# A nanobody against a bacterial DUF433 protein

An arginine sits on a loop of the target, a bacterial DUF433 domain-containing protein, just ahead of a helical stretch. Its side chain offers both a long stem to lie against and a charged tip that donates hydrogen bonds.

Target sequence: MSRPPRILRKPGVCGGDACVRGTRIPVWTLVRMRQLGVPEAEILRSYPSLRAADLAHAWTYAEAHREQIEQAIRENEEDE

Starting nanobody: QVQLQESGGGLVQPGGSLRLSCAASGFTFKYRDMYWVRQAPEKGLEWVSTIKPLSGKTYYKDSVKGRFTVSRDNAKNTLYLQMNSLKPEDAAQYYCATESQDYDESDYRGQGTQVTVSS

Predicted complex (target, then binder):
């Protein structure tokens, strides 16, 4: 009740990233987990709002938008 | 159900230090962004620091850079905020928080822990 729907802006976690529809789970996050070897079953257990079809959609999107996703990973996960 | 419980607040003199803790449950802590926010009596909610789950990369509000250090222990499901060189303007109720994964839901936060800096 007392918690506002929006908390102050967080550097490094920016709006505008492609997210699984109906969630605030960015495609780049799922791709990064996959790169680190996290199994799909563990991803699904960690994000109850996701279904297996959502992961398939995320992988297809990432293949079609490689540079966008790679840039999001760099901006959020790596120091430049 | 996400639960967050802050502790470690207290009264400290200017220049002093405190370490806040946040015990988390009800979600897979190691994969979630975690952040600290604070609220002083005459101010709105103010973001303080974020730590990313995978890389461990940290981000800070400019006014606390160099003085505060956020960290996490994924084995203990615990988030920390080490606060050094405390100033009167740092006095606030401090909350740990994480984003809801549902589009239309508000972020989760605990009840907070009070940090008071004596004048």
């Amino acid at each position: 009740m007392s918690r506002p729907p929006r908390i102050l802006r967080k550097p490094g976690v920016c709006g505008g990233d492609a997210c699984v529809r109906g969630t605030r789970i960015p495609v780049w996050t799922l791709v990064r987990m996959r790169q680190l070897g996290v199994p799909e079953a563990e991803i699904l257990r960690s994000y109850p709002s996701l279904r297996a079809a959502d992961l398939a959609h995320a992988w297809t999107y990432a293949e079609a938008h490689r540079e966008q996703i790679e840039q999001a990973i760099r901006e959020n996960e790596e120091d430049e | 159900q996400v639960q967050l419980q802050e502790s470690g607040g207290g009264l400290v003199q200017p220049g002093g230090s405190l370490r806040l803790s946040c015990a988390a449950s009800g979600f897979t802590f190691k994969y979630r962004d975690m952040y600290w926010v604070r609220q002083a009596p005459e101010k709105g909610l103010e973001w303080v620091s974020t730590i990313k789950p995978l890389s461990g990369k940290t981000y800070y509000k400019d006014s606390v850079k160099g003085r505060f250090t956020v960290s996490r222990d994924n084995a203990k499901n615990t988030l920390y905020l080490q606060m050094n060189s405390l100033k009167p303007e740092d006095a606030a109720q401090y909350y740990c928080a994480t984003e809801s994964q549902d589009y239309d839901e508000s972020d989760y936060r605990g009840q907070g822990t009070q940090v008071t800096v004596s004048s």

Every structure and binding outcome here was computed by a predictive model, and none was measured in an assay. Numbering runs sequentially along each chain, not by an antibody scheme, and the arginine is R24. Each round made one or more swaps in the parent, meaning the best design so far.

## CDR3 and the arginine loop

Round 1 combined L54Q in CDR2 with Y103S and Y108A in CDR3. Predicted affinity fell relative to the starting nanobody. Neither molecule could be placed reliably on the target, so no contacts explained the difference, and the start remained the parent.

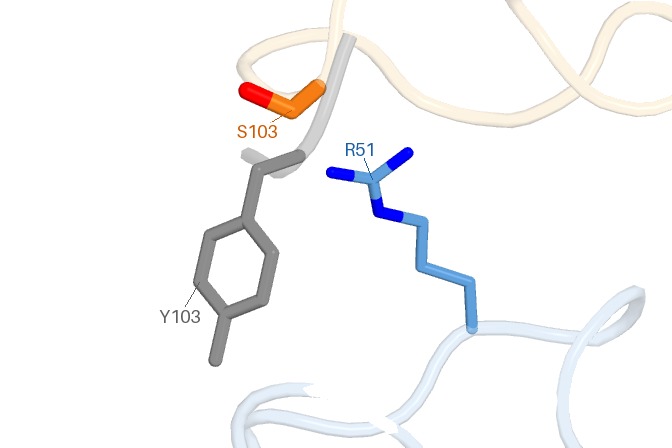
Y103S near target R51, with the old binder overlaid on the new pose (old side chain gray, new one orange, target residues blue). The close-ups each come from a single predicted structure, whose polar contacts are dashed; the discussion ignores those that don't recur across predictions.

Round 2 tried Y103D alone, and the variant was predicted to be a stronger binder. A defined pose emerged, with D103 lying against target G22 and T23 and its main chain hydrogen-bonded to R24 and the G22 backbone. A small acidic residue plausibly suited this basic neighbourhood better than a bulky ring. This became the parent.

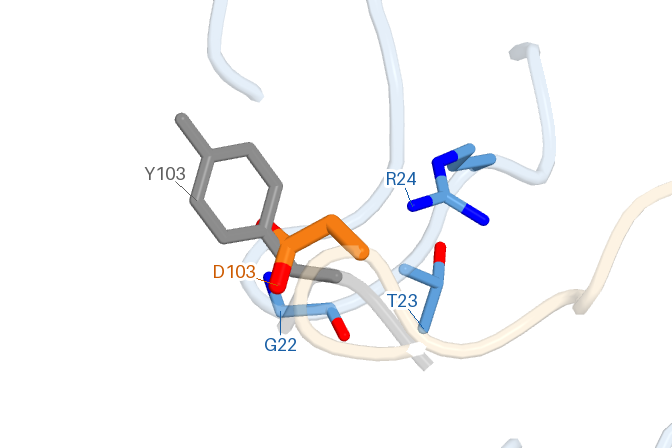
Y103D beside target G22, T23 and R24.

## CDR1, the helical face and the neighbouring loops

Round 3 made Y31L in CDR1, which was strongly detrimental to modelled binding. The tyrosine had rested on target M33, V38, E42 and S46 while hydrogen-bonding to E42. With leucine, the nanobody had no dependable placement, suggesting that this patch needed more than a greasy side chain.

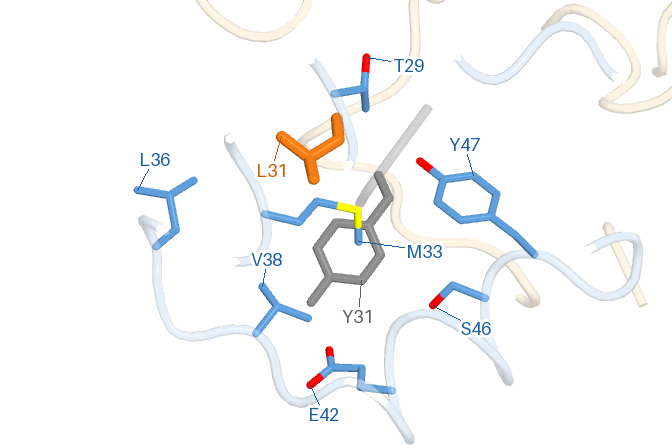
Y31L among target M33, V38, E42, S46 and Y47.

In round 4, the CDR2 variant K52S was predicted to bind far worse. The lysine had only grazed target N76, yet the pose became uncertain without it. So marginal a contact did not explain the loss.

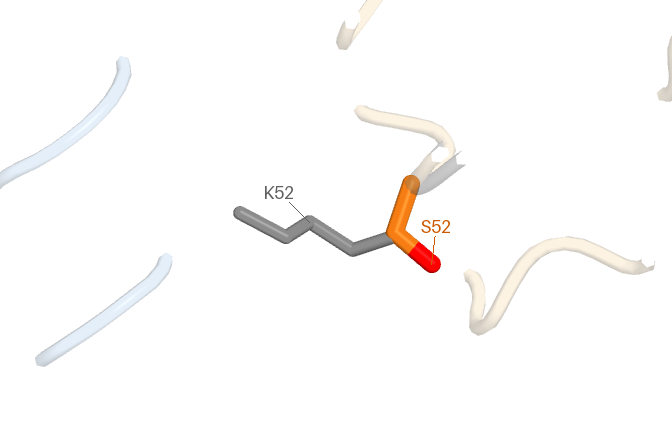
K52S, with the old binder overlaid on the new pose and no target residue near enough to draw.

Round 5 introduced S100F in CDR3, and computed affinity dropped sharply. The serine's main chain had hydrogen-bonded to target R24, whereas the variant found no settled pose. A large ring may have crowded the loop out of the shape that presented its backbone to the arginine.

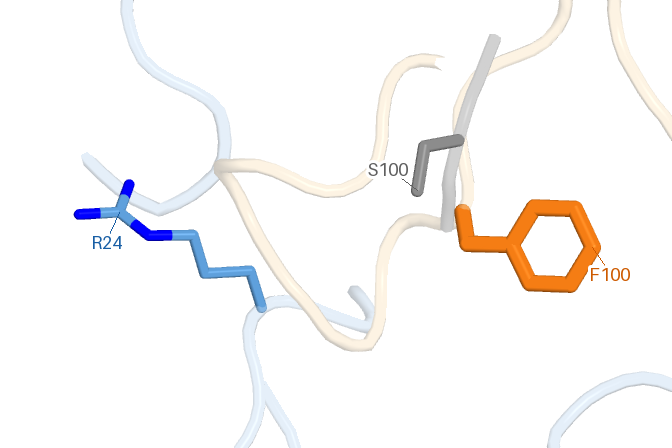
S100F next to target R24.

Round 6 combined K30S, D102N and D103I, giving a weaker predicted binder with no reliable placement. In the parent, K30 had formed a salt bridge with target E42, D102 had bonded to R24 and S49, and D103 had lain along G22 and T23. All three binder charges went at once, so no single swap could be blamed.

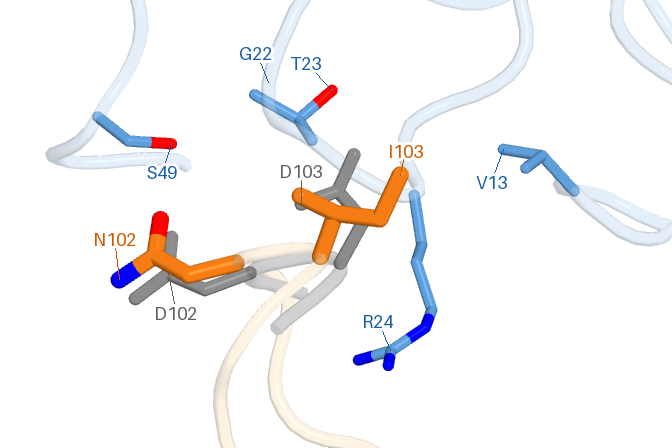
D103I and D102N with target V13, G22, T23, R24 and S49.

Round 7 tested Y31V, which was highly unfavourable for predicted binding. The tyrosine's fit against target M33, V38, E42 and S46 again gave way to an uncertain pose. Taken with leucine, this suggested that branched aliphatic chains could not cover the patch as a flat ring did.

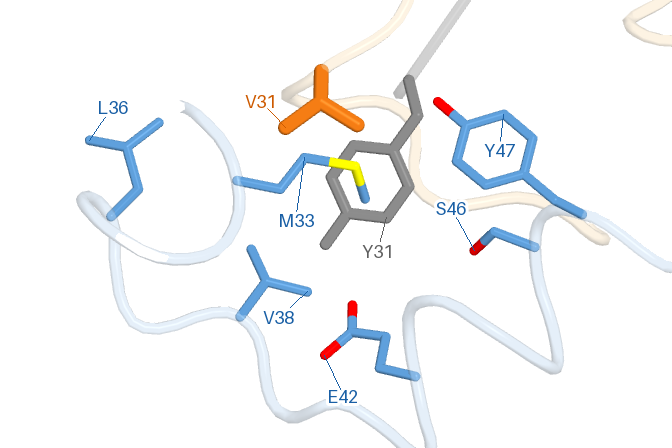
Y31V among target M33, L36, V38, E42, S46 and Y47.

In round 8, the CDR1 variant T28S was expected to bind much worse. The threonine had leaned on target S46, and serine left the complex poorly defined. The missing methyl group may have supplied that packing or helped shape CDR1. The Y103D design was still the parent.

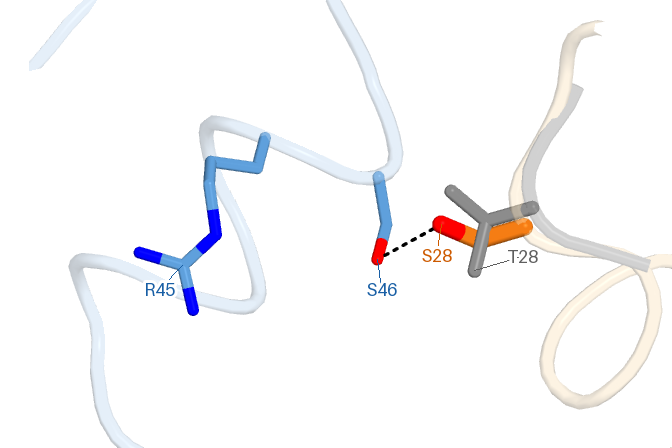
T28S beside target R45 and S46.

## Either side of target Y47

Round 9 brought together Y31F, Q101M and D102N, and predicted affinity rose substantially. F31 kept the ring's contacts with target M33, V38, E42 and S46, lost the hydrogen bond to E42, and gained one from its main chain to Y47. M101, like the glutamine, paired backbones with target R24 and lay against I25 and Y47. N102 preserved the bonds to R24 and S49.

Better nonpolar packing was a reasonable inference, though this round could not apportion the credit. All three swaps entered the parent.

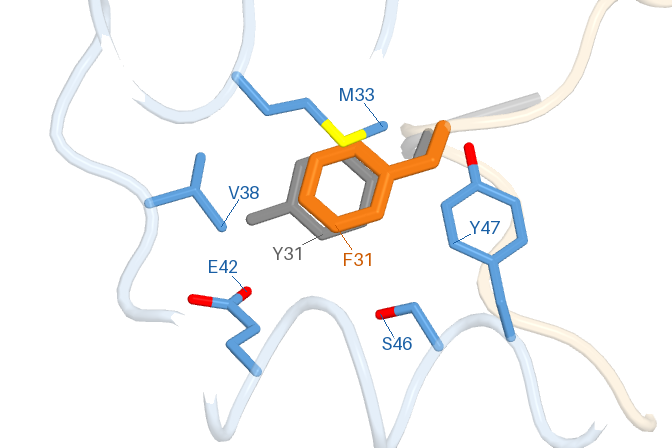
Y31F against target M33, V38, E42, S46 and Y47.

Round 10 made the reversal M101Q, and the variant was a weaker binder in the prediction. Glutamine retained the backbone bond to target R24 and still touched I25 and Y47. With the partners unchanged, methionine's advantage probably lay in setting a nonpolar thioether, instead of an amide, against those side chains. M101 stayed.

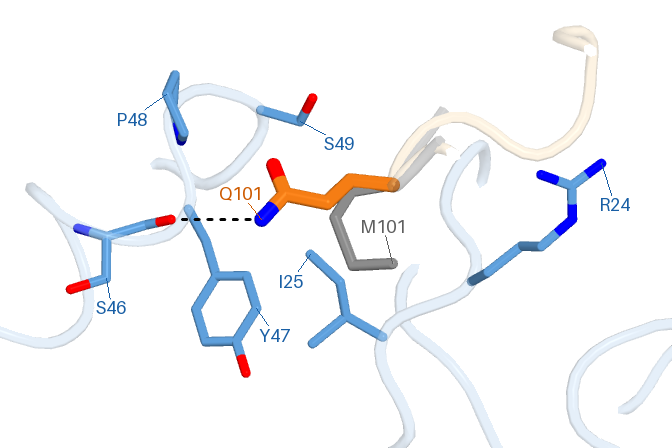
M101Q with target R24, I25, Y47 and neighbouring residues.

Round 11 combined K52S, P53E and S100G, a set that badly harmed modelled binding and left no trustworthy pose. K52 had only brushed target N76, P53 had lacked a consistent partner, and the S100 backbone had bonded to R24. K52S had already been costly alone in an earlier parent, so little could be concluded about the other two.

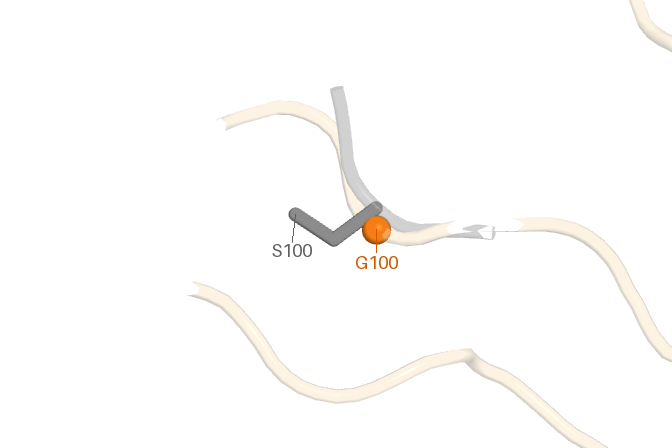
S100G, with the old binder overlaid on the new pose and no target residue within drawing range.

Round 12's variant, carrying K30L, F31Y and M101Q, was predicted to bind far worse. L30 made no lasting contact in place of the salt bridge to target E42, although Y31 regained its hydrogen bond to that glutamate. Q101 kept the same partners as methionine. Elsewhere, hydrogen bonds disappeared from binder T28 to target S46 and from binder K57 to the target E75 backbone. The loss exceeded that of M101Q alone, implicating one or both CDR1 swaps.

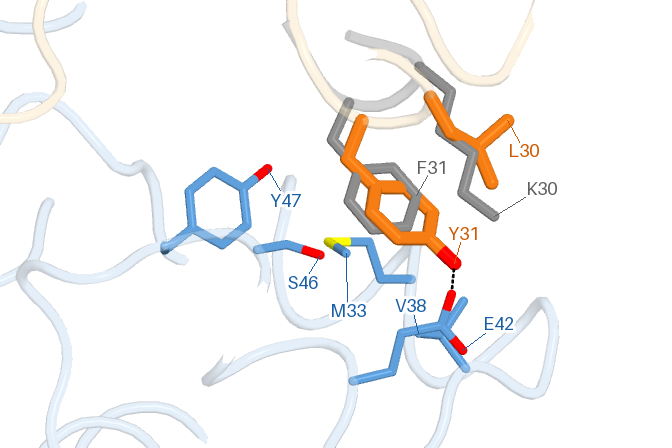
F31Y and K30L near target M33, V38, E42, S46 and Y47.

## Around target R24

Round 13 made G56N, E99L and N102D, and computed affinity fell steeply. G56 had held no regular contact, E99 had lain against target R24, and N102 had bonded to R24 and S49. The variant could not be placed with confidence. Removing an acid beside the arginine was one possible cause, but E99L was never tested alone.

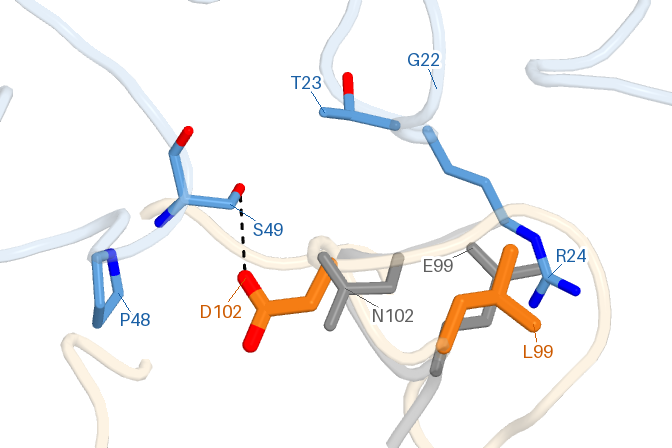
N102D and E99L with target G22, T23, R24, P48 and S49.

Round 14 tried S100K, yielding a much weaker predicted binder. The serine's main-chain bond to target R24 gave way to an unresolved pose. Charge repulsion may have contributed, but since neutral phenylalanine had also fared badly, limited room was the simpler reading. The round 9 design remained the parent.

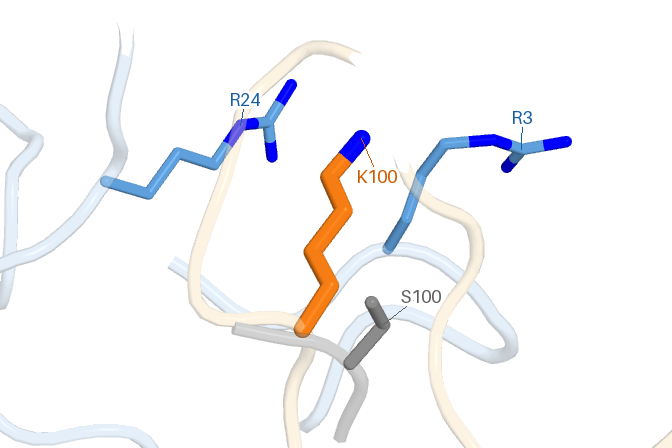
S100K near target R3 and R24.

## CDR2 and the helix carrying target M33

Round 15 introduced L54T, which was severely detrimental to predicted binding. Leucine had nestled against target R32 and L36, while the threonine variant had no clear docking position. A shorter, more polar side chain probably could not cover that helical surface, and L54 was retained.

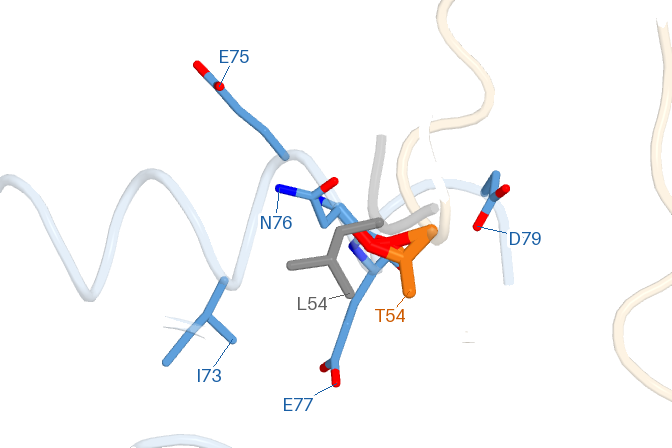
L54T, with the old binder overlaid on the new pose, near target I73, E75, N76, E77 and D79.

In round 16, the P53Q variant was predicted to bind far better. Proline had made no persistent contact, whereas glutamine hydrogen-bonded to target Y47, and the adjacent binder L54 gained packing against target M33. The amide's reach and release of proline's backbone constraint could both have helped. The swap was kept.

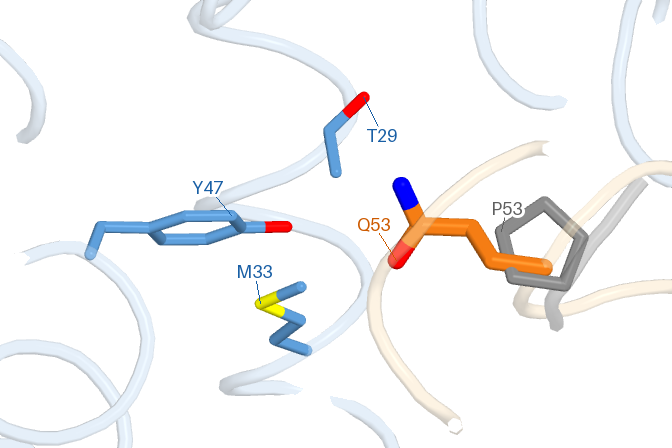
P53Q beside target T29, M33 and Y47.

## What the target wants

The best design overall came from round 16. It carried Y31F, P53Q, Q101M, D102N and Y103D, and was predicted to bind far better than the start, with a well-defined interface.

Final nanobody: QVQLQESGGGLVQPGGSLRLSCAASGFTFKFRDMYWVRQAPEKGLEWVSTIKQLSGKTYYKDSVKGRFTVSRDNAKNTLYLQMNSLKPEDAAQYYCATESMNDDESDYRGQGTQVTVSS

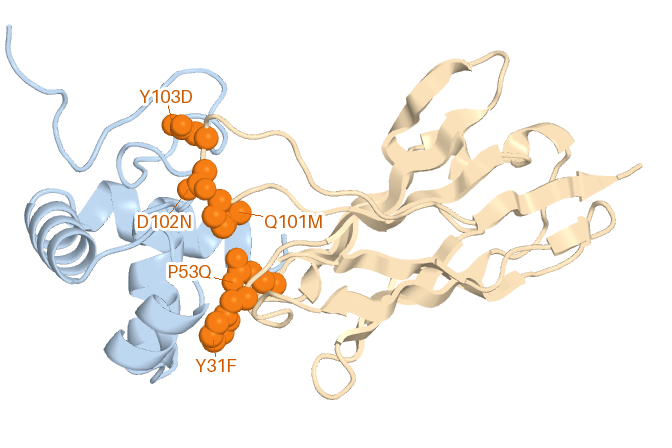
The final complex, with the target pale blue, the binder pale orange and side chains that differ from the start as orange spheres.

The predictions favoured a CDR3 that gathered around target R24, with E99 alongside it and main-chain hydrogen bonds from positions 100 to 103 and 105. The preferred side chains were a small serine at 100, a nonpolar methionine at 101 against target I25 and Y47, and a polar group at 102 for S49. At 103 they favoured aspartate, which in the final model also formed a salt bridge with target K10.

On the helical face, they favoured an aromatic ring at binder position 31, supported by T28 on target S46 and K30 opposite E42. CDR2 did best with glutamine at 53 reaching target Y47 and leucine at 54 covering R32, M33 and L36. Binder S55 and K57 added bonds to target E77 and E78, though neither was varied.

The swaps to avoid, by these predictions, were branched aliphatics at 31, bulky residues at 100, and trimming T28, K52 or L54. K52 showed that a residue with almost no target contact could still matter greatly to modelled binding.